The target is the sensor histidine kinase TmoS from Candidatus Brocadiales, possibly just one domain: MSKKIMIIEDDQSFHDLYTELLEDTDYKITCTYDGVEAMKKLEEDKPDLIILDMLLDLMAGDTFFRLIRNMPEYVDIPIIVVSGYPEQAYVILKDMDKSLTFLNKTEVCEKLIGKINSRIG

The starting binder is a nanobody: QVQLQESGGGLVQAGGSLRLSCAASGRDVSNFLFGWFRQAPGKEREFVTAITKNGRPFNYADSVKGRFTISRDNAKNTAYLQMNSLKPEDTAVYYCAGFRSMSESPGGELDYWGQGTQVTVSS

Co-folded model of the target and the binder:
């Protein structure tokens, strides 16, 4: 079965970008627009990898991350953090999970597919 | 100094009700996402439910759906867990947690936990 990716992003332009970047892959994509929607979708269909934007309405991306770190059934899902503040995200999240992959939003077109493939490909 | 204080736990007969409170005090607590977790003896802590800063509850555990309701009073910075139709399986220490975004605590603490309150449901 194809591996499943959940995208958590409130900006439609970035959803369009992710979808275009991944259209030639075999990955199955679930798009979510806020952390609460993402939590519901996790219960319905657990993904193999999460792409997480740190700037979300309703529930901030770092808050979503910390919440699922306290939920054993989701704690092992690989996460790629996408942020406009990669240095800040790296410093704050470094002690939480050294296995996190960080991308600046400006790096997505060049690097995202490679990072996904290295974690689940 | 952010602190979370749970109250409202105790001993109750099966079928009964309890209301837990979690009062947050300290700086910048109005933006918390409040969560309730519980831990029975010999088991891992499990997630029960949470509520956003804007009052939207989410992700009730299947074992409590329809029986438990989370709410908050932002004027008091307090979250509540109304527990109805209690069962012996609900016996646990219940923990309140508060989560903040990195933008509100840069380089500092993001998670806050209460000390827990015991709920015991007798058959």
């Amino acid at each position: 079965m194809s591996k499943k990716i959940m995208i958590i992003e409130d900006d439609q332009s970035f959803h369009d970008l992710y979808t275009e970047l991944l259209e030639d892959t075999d990955y199955k994509i679930t798009c979510t627009y806020d952390g609460v929607e993402a939590m519901k979708k996790l219960e319905e269909d657990k993904p193999d990898l999460i792409i997480l934007d740190m700037l979300l309405d309703l529930m901030a991306g770092d808050t979503f991350f910390r919440l699922i770190r306290n939920m054993p059934e989701y704690v092992d899902i690989p996460i790629i953090v996408v942020s406009g503040y990669p240095e800040q995200a790296y410093v704050i999240l470094k002690d939480m999970d050294k296995s996190l992959t960080f991308l600046n939003k400006t790096e997505v077109c060049e690097k995202l597919i490679g990072k996904i493939n290295s974690r689940i490909g | 100094q952010v602190q979370l204080q749970e109250s409202g736990g105790g001993l109750v007969q099966a079928g009964g009700s309890l209301r837990l409170s979690c009062a947050a005090s300290g700086r910048d607590v109005s933006n918390f996402l409040f969560g309730w977790f519980r831990q029975a003896p010999g088991k891992e802590r499990e997630f029960v439910t949470a509520i956003t800063k804007n009052g939207r509850p989410f992700n009730y555990a299947d074992s409590v759906k329809g029986r438990f309701t989370i709410s908050r009073d932002n004027a008091k910075n307090t979250a509540y867990l109304q527990m109805n139709s209690l069962k012996p399986e609900d016996t646990a220490v219940y923990y309140c947690a508060g989560f903040r975004s990195m933008s509100e605590s840069p380089g500092g603490e993001l998670d806050y936990w209460g000390q827990g309150t015991q709920v015991t449901v007798s058959s």

The site is mostly helical. It offers hydrophobic side chains, including target Val36, Met59, Leu67, Tyr90 and Ile92, alongside polar Asp62, Thr63 and Arg66. The binder meets it with its three CDR loops and part of its framework. Numbering is sequential along each chain, rather than following an antibody scheme.

All structures and binding effects here are computed, so experiments might show something different.

## Candidate 1

Two CDR2 replacements, p.Arg56Ile and p.Phe58Leu, come first. Both original residues rest on target Val36, and the phenylalanine also reaches Met39, Met59 and Leu67. The modelled interaction gets stronger, and this becomes the baseline.

Binder Leu58 keeps only target Val36, which Ile56 merely grazes. Elsewhere, binder Leu33 gains target Leu67, and Ser101 forms a backbone hydrogen bond with target Thr63. Less bulk in CDR2 may let the other loops settle closer.

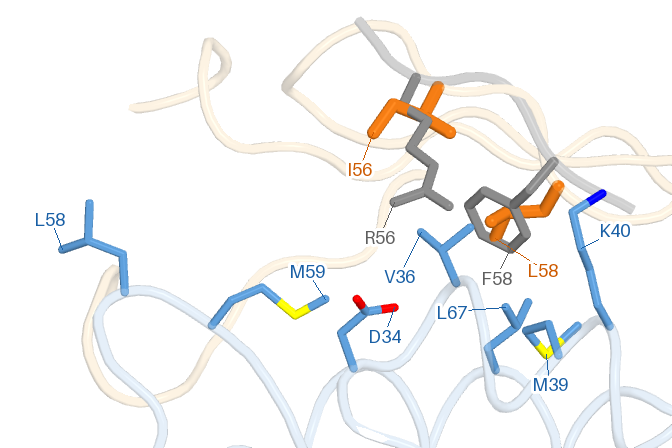
Replacements p.Arg56Ile and p.Phe58Leu, with old side chains gray, new ones orange, and target residues including Val36 and Met59 blue. The close-ups each come from a single predicted structure, whose polar contacts are dashed; the text counts only contacts that most of the models share.

## Candidate 2

In CDR1, p.Leu33Ile alters a residue touching target Thr63 and Leu67; in CDR3, p.Ser101Tyr alters the serine bonded to Thr63. The pair is expected to hurt badly. Ile33 trades target Leu67 for Met59, while Tyr101 lies against target Ala60 and Thr63 and hydrogen-bonds to the target Leu58 backbone. The large ring may displace the loop from its earlier bond.

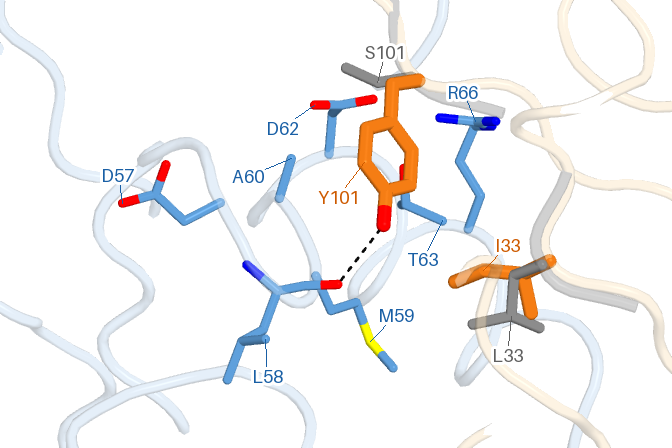
Replacements p.Leu33Ile and p.Ser101Tyr near target Met59, Ala60 and Thr63.

## Candidate 3

Next come p.Phe99Tyr and p.Met102Arg in CDR3. Phe99 contacts target Arg66 and Leu67; Met102 contacts target Ile92 and Asp62, with a backbone hydrogen bond to the latter. The modelled interaction gets much weaker, and the binder cannot be placed reliably. Adding a hydroxyl and a charge near hydrophobic surfaces may be costly.

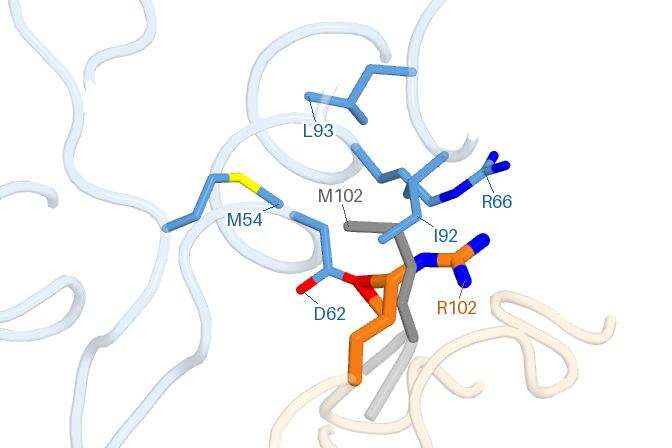
Replacement p.Met102Arg near target Asp62, Arg66 and Ile92.

## Candidate 4

This candidate carries p.Thr52Ile and p.Asn54Arg in CDR2. Thr52 only brushes target Val36, and Asn54 has no lasting partner. Together they are expected to help, and both enter the baseline.

Ile52 lightly touches target Val36, Leu58 and Met59, while Arg54 leans on target Leu58. Arginine's hydrocarbon stem can cover nonpolar surface, so the gain plausibly reflects better coverage of this patch.

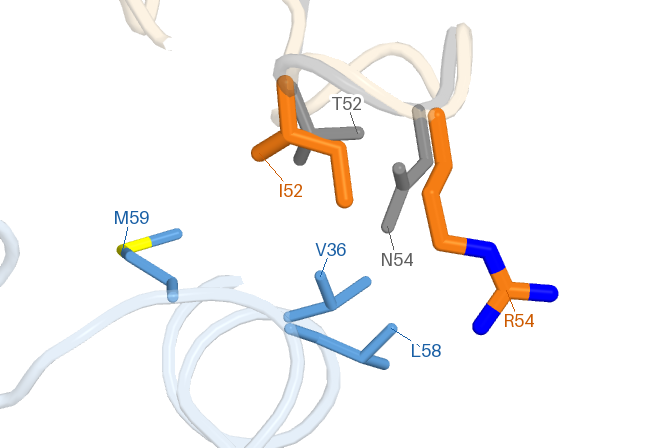
Replacements p.Thr52Ile and p.Asn54Arg near target Val36, Leu58 and Met59.

## Candidate 5

Here p.Arg100Ser accompanies p.Leu110Phe. Both original residues engage target Arg66, Arg100 by a backbone hydrogen bond and Leu110 by packing. The modelled interaction weakens sharply. No dependable arrangement emerges, so contacts cannot explain the loss.

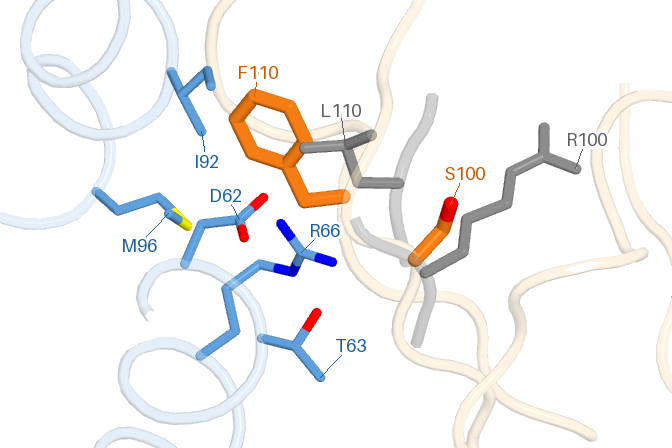
Replacements p.Arg100Ser and p.Leu110Phe near target Arg66 and Ile92.

## Candidate 6

With p.Arg54Pro and p.Ser101Glu, the binder changes an arginine resting on target Leu58 and a serine now hydrogen-bonded to target Asp62. Predicted binding is about unchanged, and the baseline stays. Pro54 makes no persistent contact, and Glu101 sits against target Ala60. Either the old contacts matter little or opposing effects cancel.

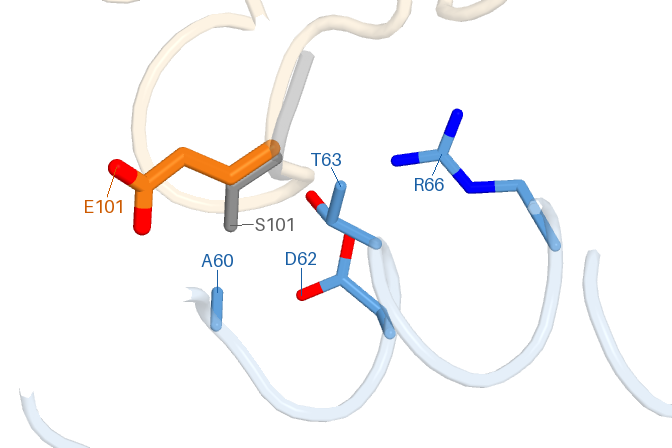
Replacement p.Ser101Glu near target Ala60 and Asp62.

## Candidate 7

The replacements are p.Ile52Phe and p.Leu58Val. Binder Leu58 covers target Val36 and Met59, while Ile52 skims those two and target Leu58. The combination is expected to hurt greatly, and it leaves the binder's placement uncertain. A ring at 52 might crowd the patch, or valine at 58 might fall short of it.

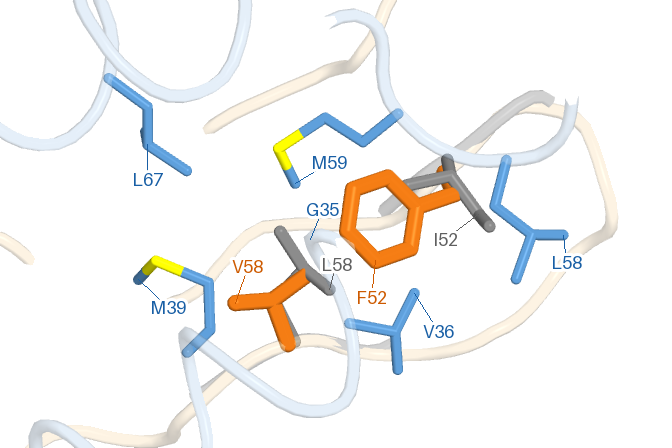
Replacements p.Ile52Phe and p.Leu58Val near target Val36 and Met59.

## Candidate 8

Now p.Leu33Val joins p.Arg100Thr. Leu33 touches target Met59 and Thr63, and Arg100 has its backbone bond to target Arg66. The modelled interaction holds roughly level, and neither replacement is kept.

Val33 retains only target Thr63, and binder Phe99 loses target Arg66. However, Thr100 makes backbone bonds to both, and binder Leu110 adds one to Arg66. These bonds may offset the lost packing.

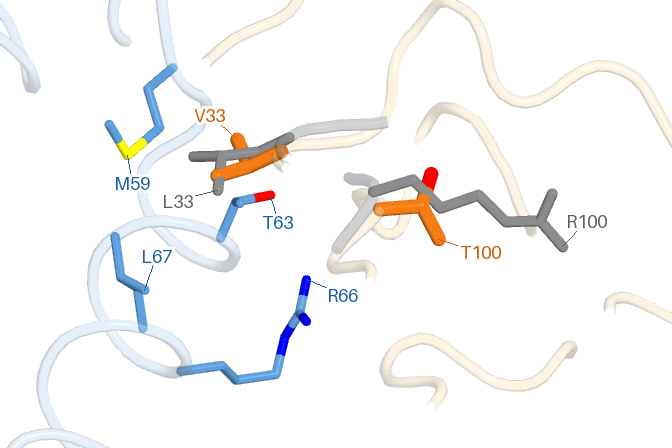
Replacements p.Leu33Val and p.Arg100Thr near target Thr63 and Arg66.

## Candidate 9

Consider p.Asn59Gln with p.Phe99Asn. Asn59 lies against target Met39 and hydrogen-bonds to its backbone; Phe99 covers target Arg66 and Leu67. The modelled interaction becomes far weaker, with no trustworthy complex to inspect. The longer amide may miss the backbone bond, and asparagine is probably a poor substitute for a hydrophobic ring.

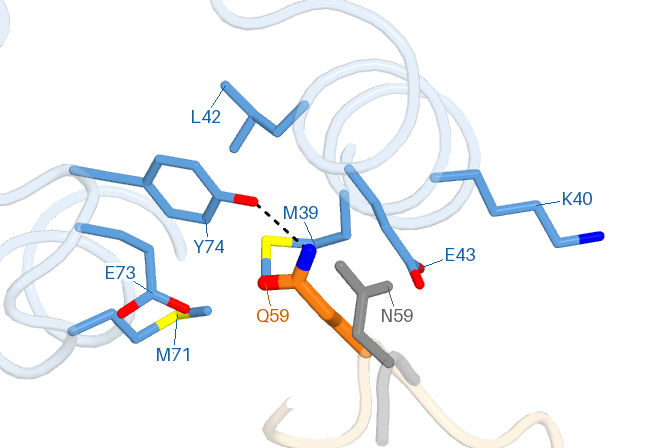
Replacement p.Asn59Gln near target Met39 and Glu43.

## Candidate 10

CDR3 receives p.Arg100Val and p.Ser103Phe. Arg100 makes a backbone bond to target Arg66, whereas Ser103 has no stable contact. The modelled interaction strengthens, making this the baseline.

Val100 preserves the bond, binder Leu110 adds another to target Arg66, and Phe103 meets target Tyr90. The new aromatic contact is a plausible contributor, although neither replacement is tested alone.

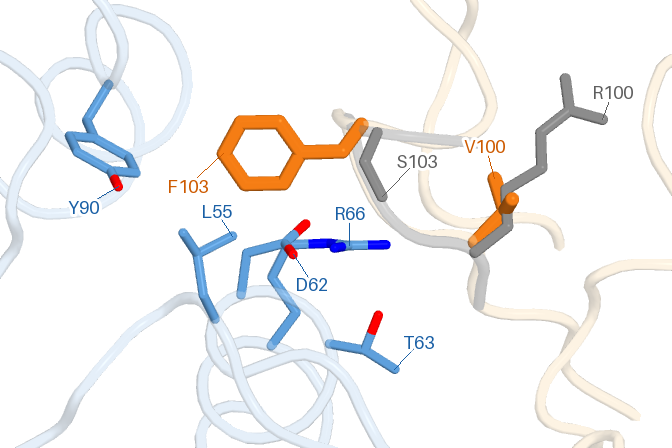
Replacements p.Arg100Val and p.Ser103Phe near target Arg66 and Tyr90.

## Candidate 11

This pair is p.Leu33Gly and p.Leu58Ile. Binder Leu33 spans target Met59, Thr63 and Leu67, and binder Leu58 touches target Val36 and Met59. The changes are expected to hurt severely.

Ile58 adds target Met39, and some contacts appear elsewhere, but Gly33 has no steady partner. Framework Phe47 and Trp113 also lose target Leu67 and Asn70, respectively. Removing the side chain at 33 probably leaves a gap and shifts the binder.

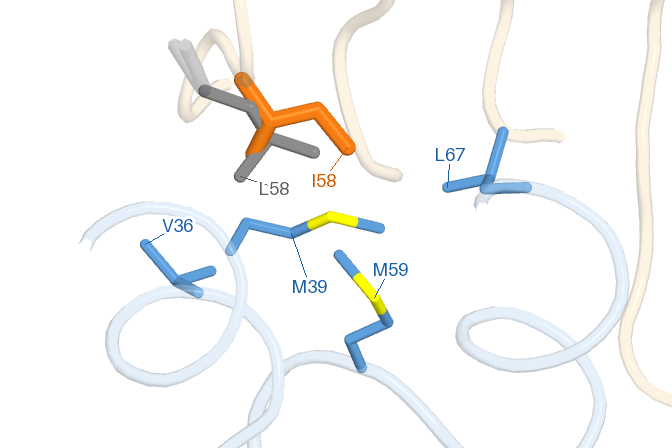
Replacement p.Leu58Ile near target Val36, Met39 and Met59.

## Candidate 12

The same leucine, over target Met59, Thr63 and Leu67, undergoes p.Leu33Trp, while p.Val100Phe changes a backbone partner of target Arg66. A much weaker modelled interaction follows. Phe100 keeps the bond, but Trp33 loses target Met59, and binder Met102 and Phe103 both leave target Tyr90. The added bulk may push CDR3 out of position.

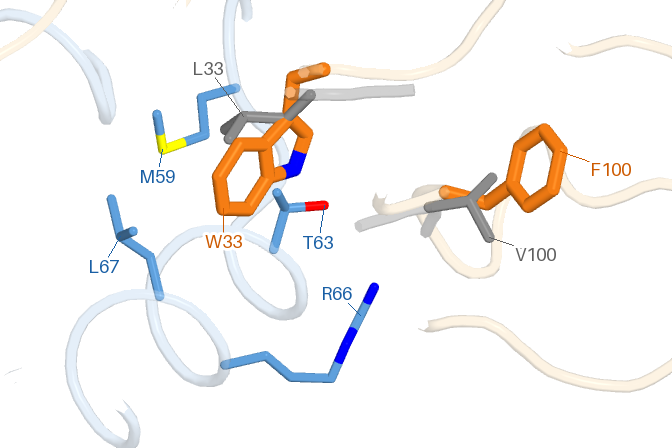
Replacements p.Leu33Trp and p.Val100Phe near target Met59, Arg66 and Leu67.

## Candidate 13

Here p.Asn59Val is paired with p.Leu110Phe. Asn59 bonds to the target Met39 backbone, and Leu110 sits against target Arg66 and Ile92. This is expected to hurt substantially.

Val59 touches target Met39, Lys40 and Glu43, but its side chain cannot hydrogen-bond. Phe110 keeps target Ile92 and the backbone bond to Arg66, yet loses packing against that arginine. Both candidates containing Phe110 fare poorly, which suggests, without proving, that leucine fits better.

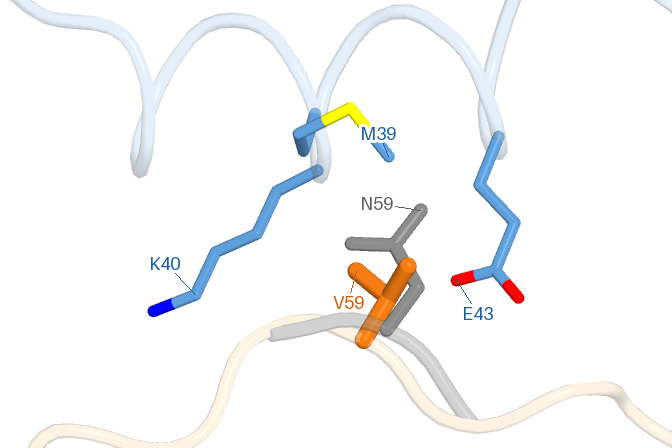
Replacement p.Asn59Val near target Met39, Lys40 and Glu43.

## Candidate 14

The reversion p.Ile52Thr comes with p.Met102Phe. In the baseline, Ile52 contacts target Leu58 and Met59, and Met102 contacts target Asp62, Tyr90 and Leu93. The modelled interaction gets weaker.

Thr52 only grazes the target. Phe102 keeps the backbone bond to target Asp62 but shifts its packing to Ile92, and binder Phe103 loses target Tyr90. Flexible methionine may follow this surface better than a rigid ring.

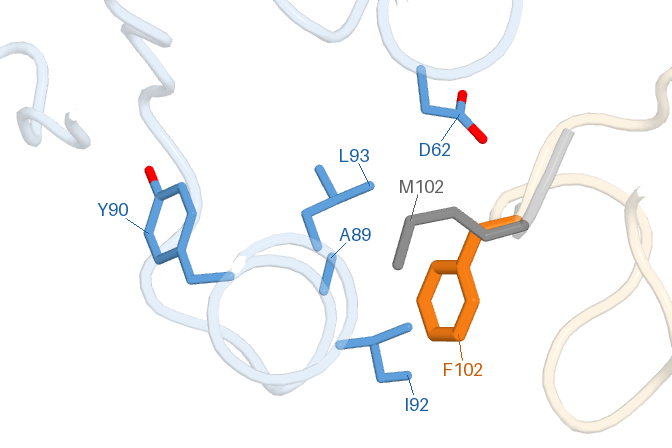
Replacement p.Met102Phe near target Asp62, Tyr90 and Ile92.

## Candidate 15

Replacements p.Phe99Leu and p.Phe103Gln exchange rings resting on target Arg66 and Tyr90, respectively. They are expected to hurt. Leu99 reaches target Thr63, Arg66 and Leu67, but Gln103 merely brushes target Leu55. Binder Met102 loses target Tyr90 and Leu93, and Ser101 loses its bond to target Asp62. Losses along CDR3 probably outweigh the wider contact at 99.

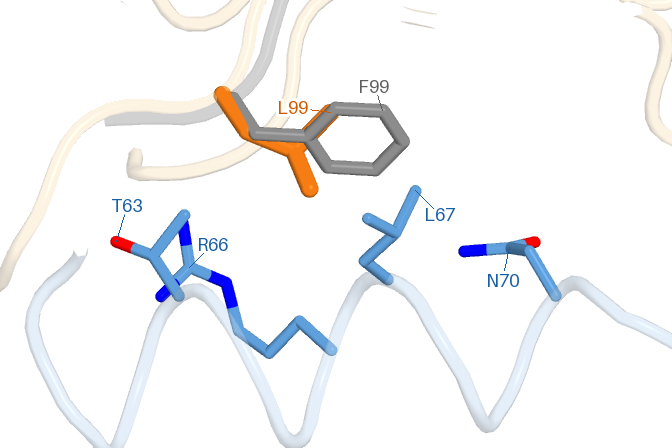
Replacement p.Phe99Leu near target Thr63, Arg66 and Leu67.

## Candidate 16

Both p.Phe99Val and p.Asp111Gln alter residues lying against target Arg66, with which Asp111 also forms a salt bridge. The modelled interaction gets far weaker. Val99 touches target Thr63 and Arg66, Gln111 hydrogen-bonds to target Asn70, and binder Met102 shifts its packing to target Ile92. A neutral hydrogen bond probably cannot make up for the lost charge pair.

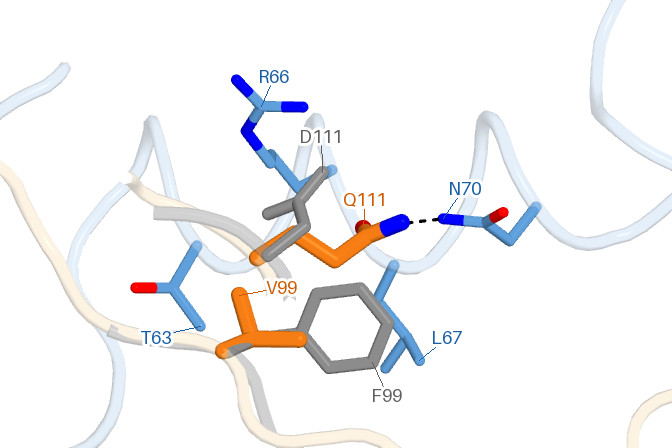
Replacements p.Phe99Val and p.Asp111Gln near target Arg66 and Asn70.

## What the predictions favor

Candidate 10 is the best overall, with a far stronger modelled interaction than the start. It carries p.Thr52Ile, p.Asn54Arg, p.Arg56Ile, p.Phe58Leu, p.Arg100Val and p.Ser103Phe.

Its sequence is: QVQLQESGGGLVQAGGSLRLSCAASGRDVSNFLFGWFRQAPGKEREFVTAIIKRGIPLNYADSVKGRFTISRDNAKNTAYLQMNSLKPEDTAVYYCAGFVSMFESPGGELDYWGQGTQVTVSS

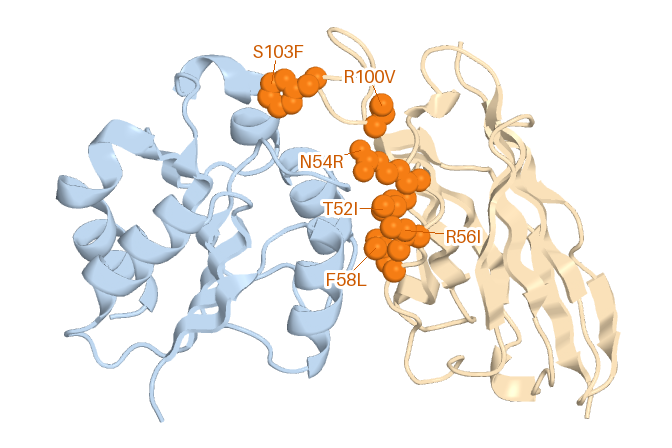
The final complex, with the target pale blue, the binder pale orange and side chains that differ from the start as orange spheres.

Because replacements come in pairs, preferences at single positions remain inferences. The predictions favor surrounding target Arg66 with an aromatic Phe99, an aliphatic Leu110, an acidic Asp111 and backbone bonds from positions 100 and 110. Target Tyr90 appears best served by the binder's flexible Met102 and aromatic Phe103.

Around target Val36, Met59 and Leu67, they favor medium aliphatic side chains at binder positions 33, 52 and 58, with Asn59 bonding to the target Met39 backbone. Binder positions 54, 100 and 101 tolerate some variation. The changes to avoid are glycine at 33, loss of the asparagine at 59 or the charge at 111, polar replacements at 99, 102 or 103, and new rings at 33, 52, 100, 101, 102 or 110.